Fitting a nanobody to coatomer subunit zeta

How does a protein grip a surface that is partly oily and partly charged? Our site, on coatomer subunit zeta from Albugo, sets leucines and tyrosines beside charged side chains, across helices and strands. Covering nonpolar surface usually pays, but a polar group that gives up its water needs a new partner.

The target sequence, possibly a single domain, is: MLQCVFVHSERYGALLTRYFDISIPLHARKQLEAVVERWWKRKRQEIDGSDKVMMCNQSYVLIRFLGELRVTLVGTGEYDEFVLHDVMGVLSAFLTTQLKKLTESAFLENYAAVVISLDEIIQCSHWESTELVPSSTRT

The starting nanobody is: QVQLQESGGGLVQAGGSLRLSCAASGNISSLELSGWYRQAPGKEREFVAAIFSNGGTRYADSVKGRFTISRDNAKNTVYLQMNSLKPEDTAVYYCASIALGYWGQGTQVTVSS

Predicted complex (target, then binder):
């Protein structure tokens, strides 16, 4: 299951913390957010432009920078690093098209459209994941 | 469960002022990044203002210098002070918890000429 999507900026911190798994209690959400942020602080001085992957307990975490935006996907079960990479590809293409500029300002100005379309993107990925074995090469 | 409730909307003449309030119920660190959006009839919802956890603010160009967003953390409330109102400010105003992706129900603001 795709558990959540985060969007952060260096200047302002969290811009979006969207949980799709509503069963996760608030304290566990805050703990997950803290673990991801701590791991990111250790990794942020590494090679630019590459996706960063980690495991947190039984969750896969994928981080990609898109301009001023740091996008994080967290998944469990069939949502391994390969499925998350496919979801990130779709999400990255959407954000690039919708925002035109990958900036904090563009995110805020397009927030309503982003949140609505994010739900549609996740529903599509969830449908594909529940019906098929996850694969980046699915045709 | 987070619920956002806007208040303070109404009818006002051009050049007048209104103060909108957004009170959040439930367990909310969510007001740390909050904003106001508005939707005029037949138009898409548009950004008005945001306030970040560090107290920084951002405004749409159309409202800069006329509108002020503020937050009272003790009351879990975000405010939008709207001055020098124009007929083009007529819309339903929505409070948003931007970080959590939640919307309020909206409050109508009508500015007559």
């Amino acid at each position: 299951m795709l558990q959540c999507v985060f969007v952060h900026s260096e200047r302002y911190g969290a811009l979006l913390t969207r949980y799709f798994d509503i069963s996760i209690p608030l304290h566990a959400r805050k703990q997950l957010e803290a673990v991801v942020e701590r791991w990111w602080k250790r990794k942020r001085q590494e090679i630019d432009g590459s996706d960063k992957v980690m495991m947190c307990n039984q969750s896969y975490v994928l981080i990609r920078f898109l301009g001023e935006l740091r996008v994080t996907l967290v998944g469990t079960g069939e949502y391994d690093e390969f499925v998350l990479h496919d979801v990130m590809g779709v999400l990255s293409a959407f954000l690039t098209t919708q925002l035109k500029k990958l900036t904090e300002s563009a995110f805020l100005e397009n927030y309503a459209a982003v949140v609505i379309s994010l739900d549609e993107i996740i529903q599509c990925s969830h449908w594909e994941s529940t019906e098929l074995v996850p694969s980046s090469t699915r045709t | 469960q987070v619920q956002l409730q806007e208040s303070g909307g109404g009818l006002v003449q051009a050049g007048g002022s209104l103060r909108l309030s957004c009170a959040a119920s439930g367990n909310i660190s969510s007001l740390e990044l909050s904003g106001w959006y508005r939707q005029a009839p037949g138009k898409e919802r548009e950004f008005v203002a945001a306030i970040f956890s560090n107290g920084g603010t951002r405004y749409a160009d159309s409202v800069k210098g006329r509108f002020t967003i503020s937050r009272d953390n003790a009351k879990n409330t975000v405010y939008l002070q709207m001055n020098s109102l124009k007929p083009e400010d007529t819309a339903v105003y929505y409070c948003a918890s931007i970080a959590l992706g939640y919307w309020g129900q909206g409050t109508q603001v009508t500015v007559s000429s």

Numbering is sequential along each chain, rather than by an antibody convention. All structures and outcomes here are computed, and none has been confirmed by experiment.

At the outset, the binder's framework residues Y37, F47 and W103 meet the target's helical stretch around L108 and Y111. Among the binder's loops, CDR1 touches target L15 and K30, CDR2 reaches target Y12 and the helix, and CDR3 runs between target Y111 and T17. Every edit is in the binder, and each candidate is compared with the parent, the best design so far.

1. We begin with L100Y in CDR3, and the modelled interface improves. The leucine only grazes target T17, whereas the tyrosine rests against it, probably because a broad ring covers more surface. Binder F52 also gains contact with target L15, while binder S29 loses its hydrogen bond to target K30. This candidate becomes the parent.

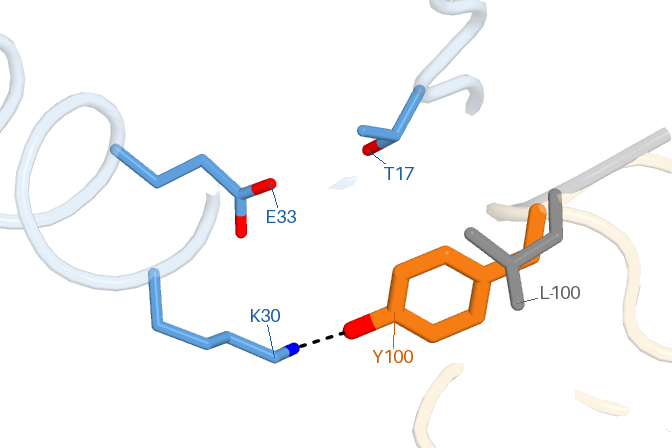
L100Y is shown with target T17, K30 and E33, with the old side chain in gray, the new one in orange and target residues in blue. Throughout, dashed lines are the polar contacts of just the one model drawn; the description keeps to bonds found in a majority of the models.

2. Next come F52M in CDR2 and I98Y in CDR3, and predicted binding is much weaker. In the parent, F52 lies against target Y12 and L15, while I98 touches target Y111 and hydrogen-bonds to it through the backbone. The candidate has no reliable pose to inspect. Losing a ring at 52 or crowding position 98 could be responsible, and we keep neither edit.

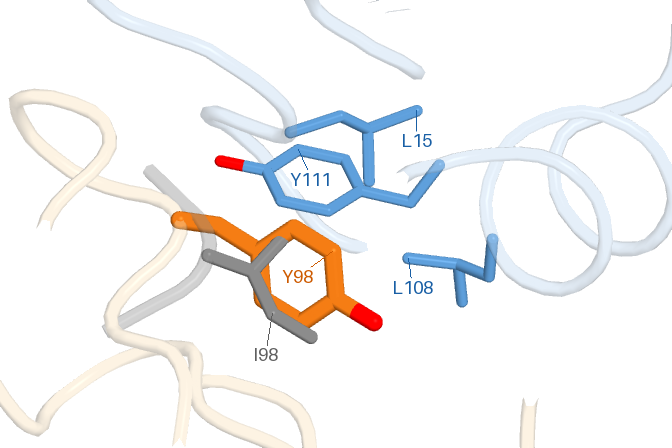
I98Y is shown with target L15, L108 and Y111.

3. With F52Y alone, predicted binding is essentially unchanged. The ring stays on target Y12 and its new hydroxyl bonds to target E104, but it leaves target L15. Binder A50 and N27 also lose their contacts with target L108 and L26. The polar gain seems to offset the lost packing, and the parent stands.

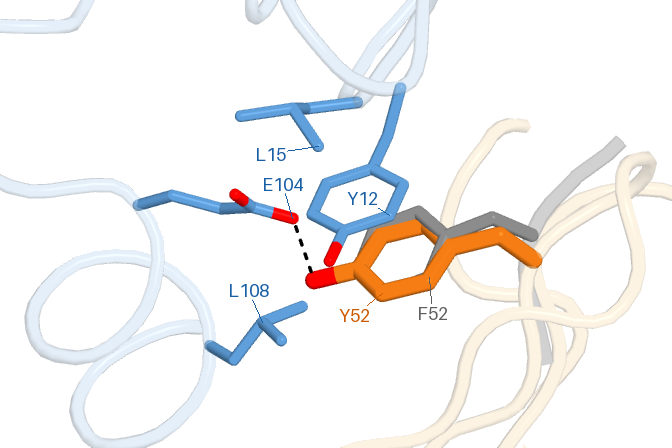
F52Y is shown with target Y12, L15, E104 and L108.

4. The pairing of N54A in CDR2 with I98V is computed to be unfavorable. Alanine cannot make the hydrogen bond from N54 to the backbone of target R11, and valine offers less side chain to target Y111. Either might matter, but the candidate's placement is too uncertain to say. Both edits are dropped.

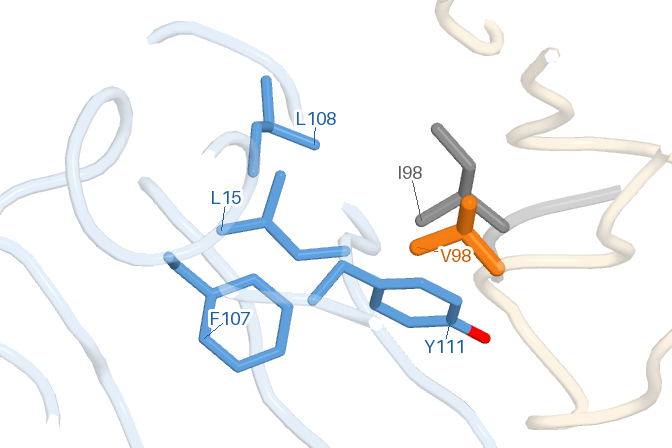
I98V is shown with target L15, F107, L108 and Y111.

5. With G101L in CDR3, the modelled interface deteriorates. The glycine makes a backbone hydrogen bond to target Y111; the leucine gives this up and nestles among target L16, R18, Y111 and V115. Binder N54 gains contact with target Y12 as well. The extra packing does not explain the decline, though a bulky side chain may strain the loop here. Glycine stays.

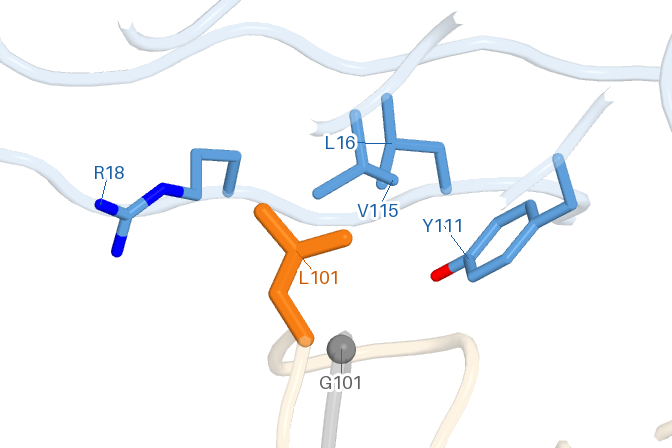
G101L is shown with target L16, R18, Y111 and V115.

6. Now A99T, also in CDR3, makes predicted binding much stronger. The alanine already pairs its backbone with that of target T17. Threonine preserves this bond, adds one to the backbone of target A14, and leans on target L16. With a hydroxyl and a methyl group, it plausibly suits both the polar backbone and the oily side chains of this strand. Elsewhere, binder L33 picks up target L108 and binder N27 lets go of target L26. We carry A99T forward.

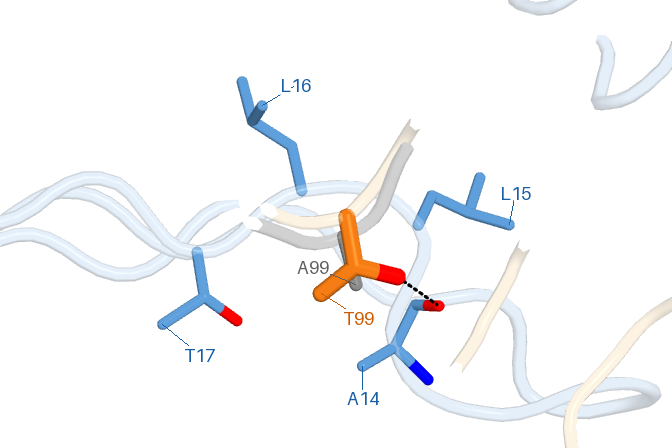
A99T is shown with target A14, L15, L16 and T17.

7. Combining S34M in CDR1 with R58E in CDR2 is computed to be favorable. Neither residue at 34 holds a steady target contact. R58 forms a salt bridge with target E104 and a hydrogen bond with S105, but sits near the positive target R11. E58 instead hydrogen-bonds to and lies against target Y12, and still touches L108, although it now has a like charge nearby in E104.

Binder I98 and T99 gain target L108 and L15, respectively, while binder L33 loses L108 and G101 loses its bond to Y111. Relief of repulsion from R11 may help, but so may an indirect effect of the methionine. Both edits enter the parent.

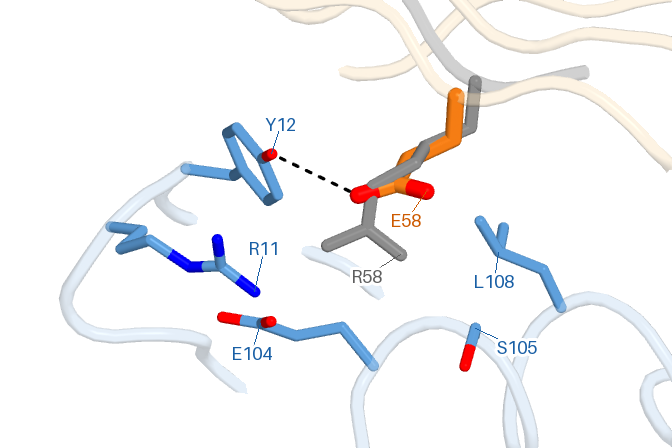
R58E is shown with target R11, Y12, E104, S105 and L108.

8. With A50V in CDR2 and the reversal E58R, the modelled interface deteriorates sharply. The alanine sits against target L108, yet the larger valine hardly reaches it. The arginine abandons target Y12 and L108 for S105. Binder F47, F52 and N54 lose their holds on target L108, L15 and the R11 backbone, respectively, despite gains near target Y111 and A112. CDR2 appears to be reseated, though we cannot assign this to one edit. The parent remains.

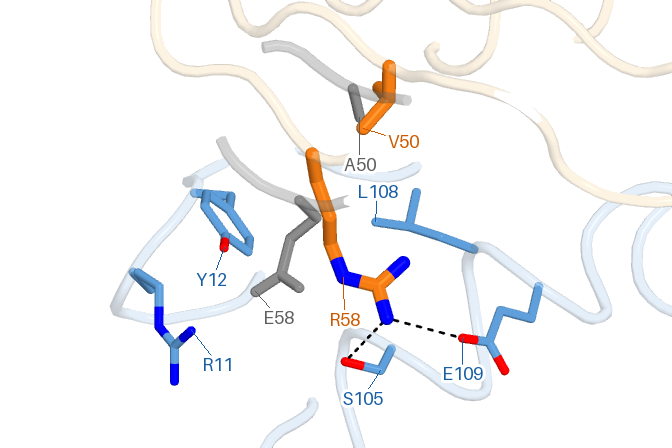
E58R and A50V are shown with target R11, Y12, S105, L108 and E109.

9. For G56D in CDR2, predicted binding is weaker. Aspartate presses on target Y12, which glycine only brushes, and binder G101 regains its bond to target Y111. However, binder N54 loses its bond to the backbone of target R11. Perhaps the turn needs glycine's flexibility, or the carboxylate sheds water without finding a partner. We keep glycine.

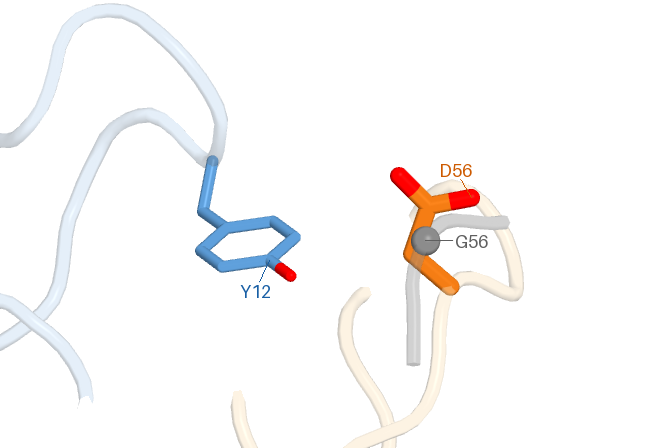
G56D is shown with target Y12.

10. Turning to CDR1, L33N is computed to be unfavorable. The leucine covers target L15; the asparagine instead hydrogen-bonds to the backbone of target Y12 and A14. Binder F52 and T99 also come off L15, and A50 comes off target L108. New contacts appear, including a salt bridge from binder E58 to target R11, but they apparently cannot repay the uncovering of L15. Leucine is retained.

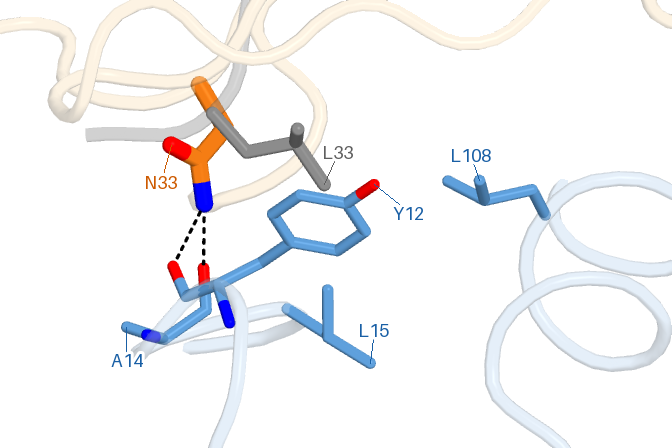
L33N is shown with target Y12, A14, L15 and L108.

11. Together, F52L and Y100N leave predicted binding far weaker. Leucine at 52 keeps target Y12 but misses L15. Y100, which in this parent rests on target T17 and hydrogen-bonds to target K30 and E33, gives way to an asparagine with no lasting contact. Binder A50, N54 and T99 also lose contacts, while E58, G101 and W103 gain some. The shorter side chains probably lack the reach of the rings, but their shares of the loss are unknown. Neither is kept.

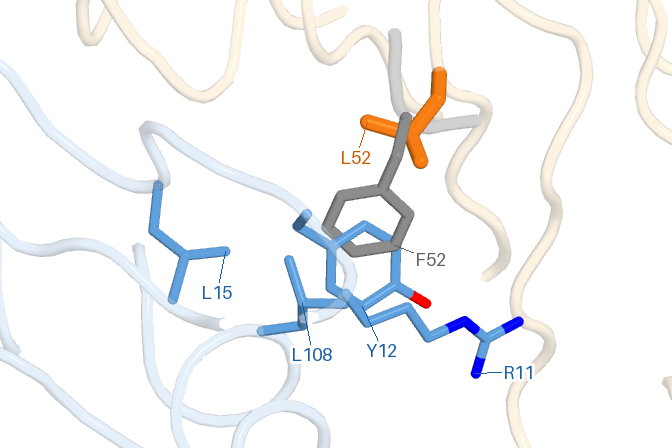
F52L is shown with target R11, Y12, L15 and L108.

12. With S97N and I98L in CDR3, the modelled interface improves. Serine has no steady contact, and asparagine just skims target Y111. Leucine keeps the isoleucine's packing and backbone bond to Y111, but not its contact with target L108. Binder T99 also loses target L15 and its bond to the A14 backbone. These contacts do not account for the gain, which might come from a more comfortable loop shape. The pair joins the parent.

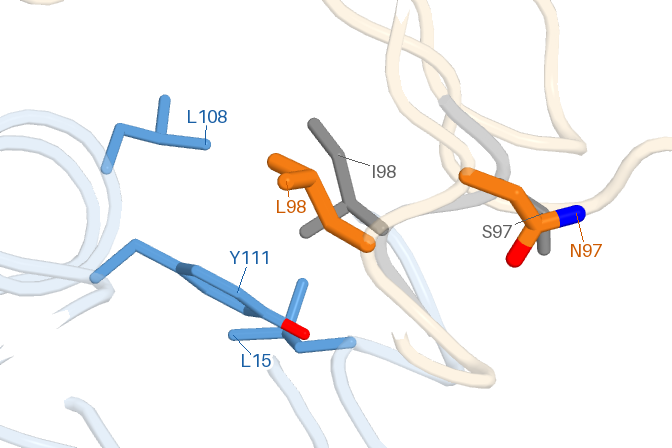
I98L and S97N are shown with target L15, L108 and Y111.

13. The combination of S53G in CDR2 and G101D is computed to be about neutral. Position 53 loses a faint contact with target Y12. Position 101, which now only grazes target Y111, gains packing and a hydrogen bond there. The cost of desolvating aspartate may cancel that gain, or the edits may offset each other. The parent is unchanged.

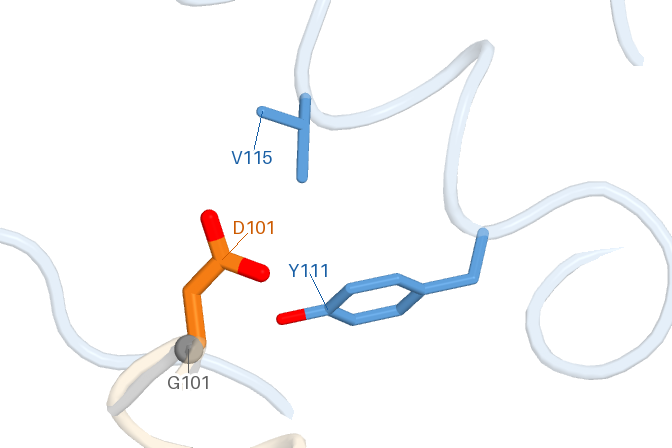
G101D is shown with target Y111 and V115.

14. For L98P with T99D, predicted binding is much weaker. Proline still touches target Y111, but the leucine's backbone bond is gone, consistent with proline having no amide hydrogen. Aspartate stays on target L16 and hydrogen-bonds to T17 and Y111, but the backbone-to-backbone pairing with T17 disappears. The binder shifts, pulling its L33, N54 and Y100 off target L15, Y12 and T17. Disturbing the CDR3 backbone is a likely cause, and both edits are discarded.

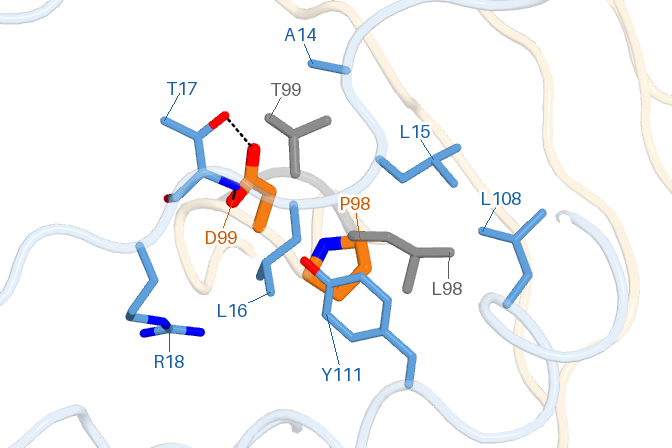
T99D and L98P are shown with target A14, L15, L16, T17, R18, L108 and Y111.

15. The pair S53R and L98K is computed to be strongly unfavorable. In the parent, S53 brushes target Y12, and L98 lies against and bonds to target Y111. No dependable pose emerges for the candidate. Arginine might be repelled by target R11, or lysine might fit poorly in leucine's nonpolar surroundings. We keep the parent.

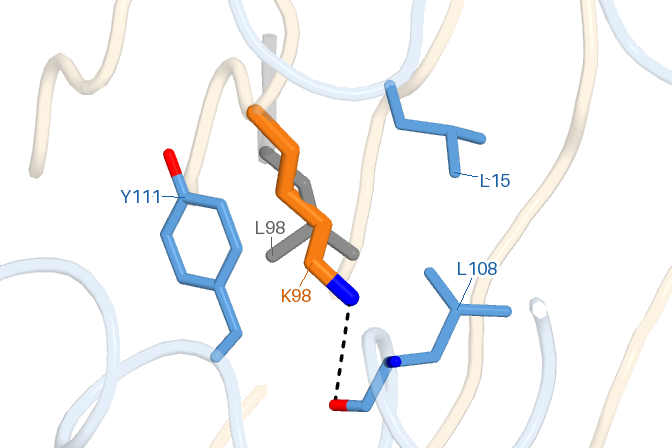
L98K is shown with target L15, L108 and Y111.

The best design overall is candidate 12, carrying S34M, R58E, S97N, I98L, A99T and L100Y. Its modelled interface is confident, and its predicted binding is much stronger than at the start.

Its sequence is: QVQLQESGGGLVQAGGSLRLSCAASGNISSLELMGWYRQAPGKEREFVAAIFSNGGTEYADSVKGRFTISRDNAKNTVYLQMNSLKPEDTAVYYCANLTYGYWGQGTQVTVSS

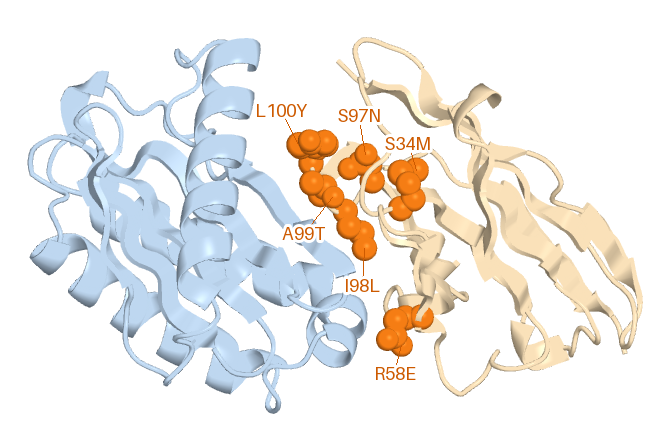
The whole final complex is shown with the target in pale blue, the binder in pale orange and the side chains that differ from the start as orange spheres.

So what does this target want? The predictions favor nonpolar cover for target L15, L108 and Y111, supplied by binder L33, F47, A50, F52, L98 and W103, with binder Y37 bonded to the L108 backbone. Position 52 does about equally well with phenylalanine or tyrosine. Along the target strand, the clearest single-edit gains are threonine at binder 99, touching L16 while pairing with the T17 backbone, and tyrosine at 100, resting on T17 and reaching K30.

Around target R11 and Y12, the predictions favor keeping N54 and placing glutamate at 58, which forms a salt bridge with R11 in the final model. That glutamate arrives together with M34, and L98 with N97, so each pair shares its credit.

They disfavor asparagine at binder 33, aspartate at 56 and leucine at 101. Smaller, aromatic, charged or proline replacements at 98 also fare poorly, though always alongside another edit. Above all, the predictions favor preserving the nonpolar cover and the backbone pairing with the strand, since added contacts that disturb them can leave the modelled interface worse.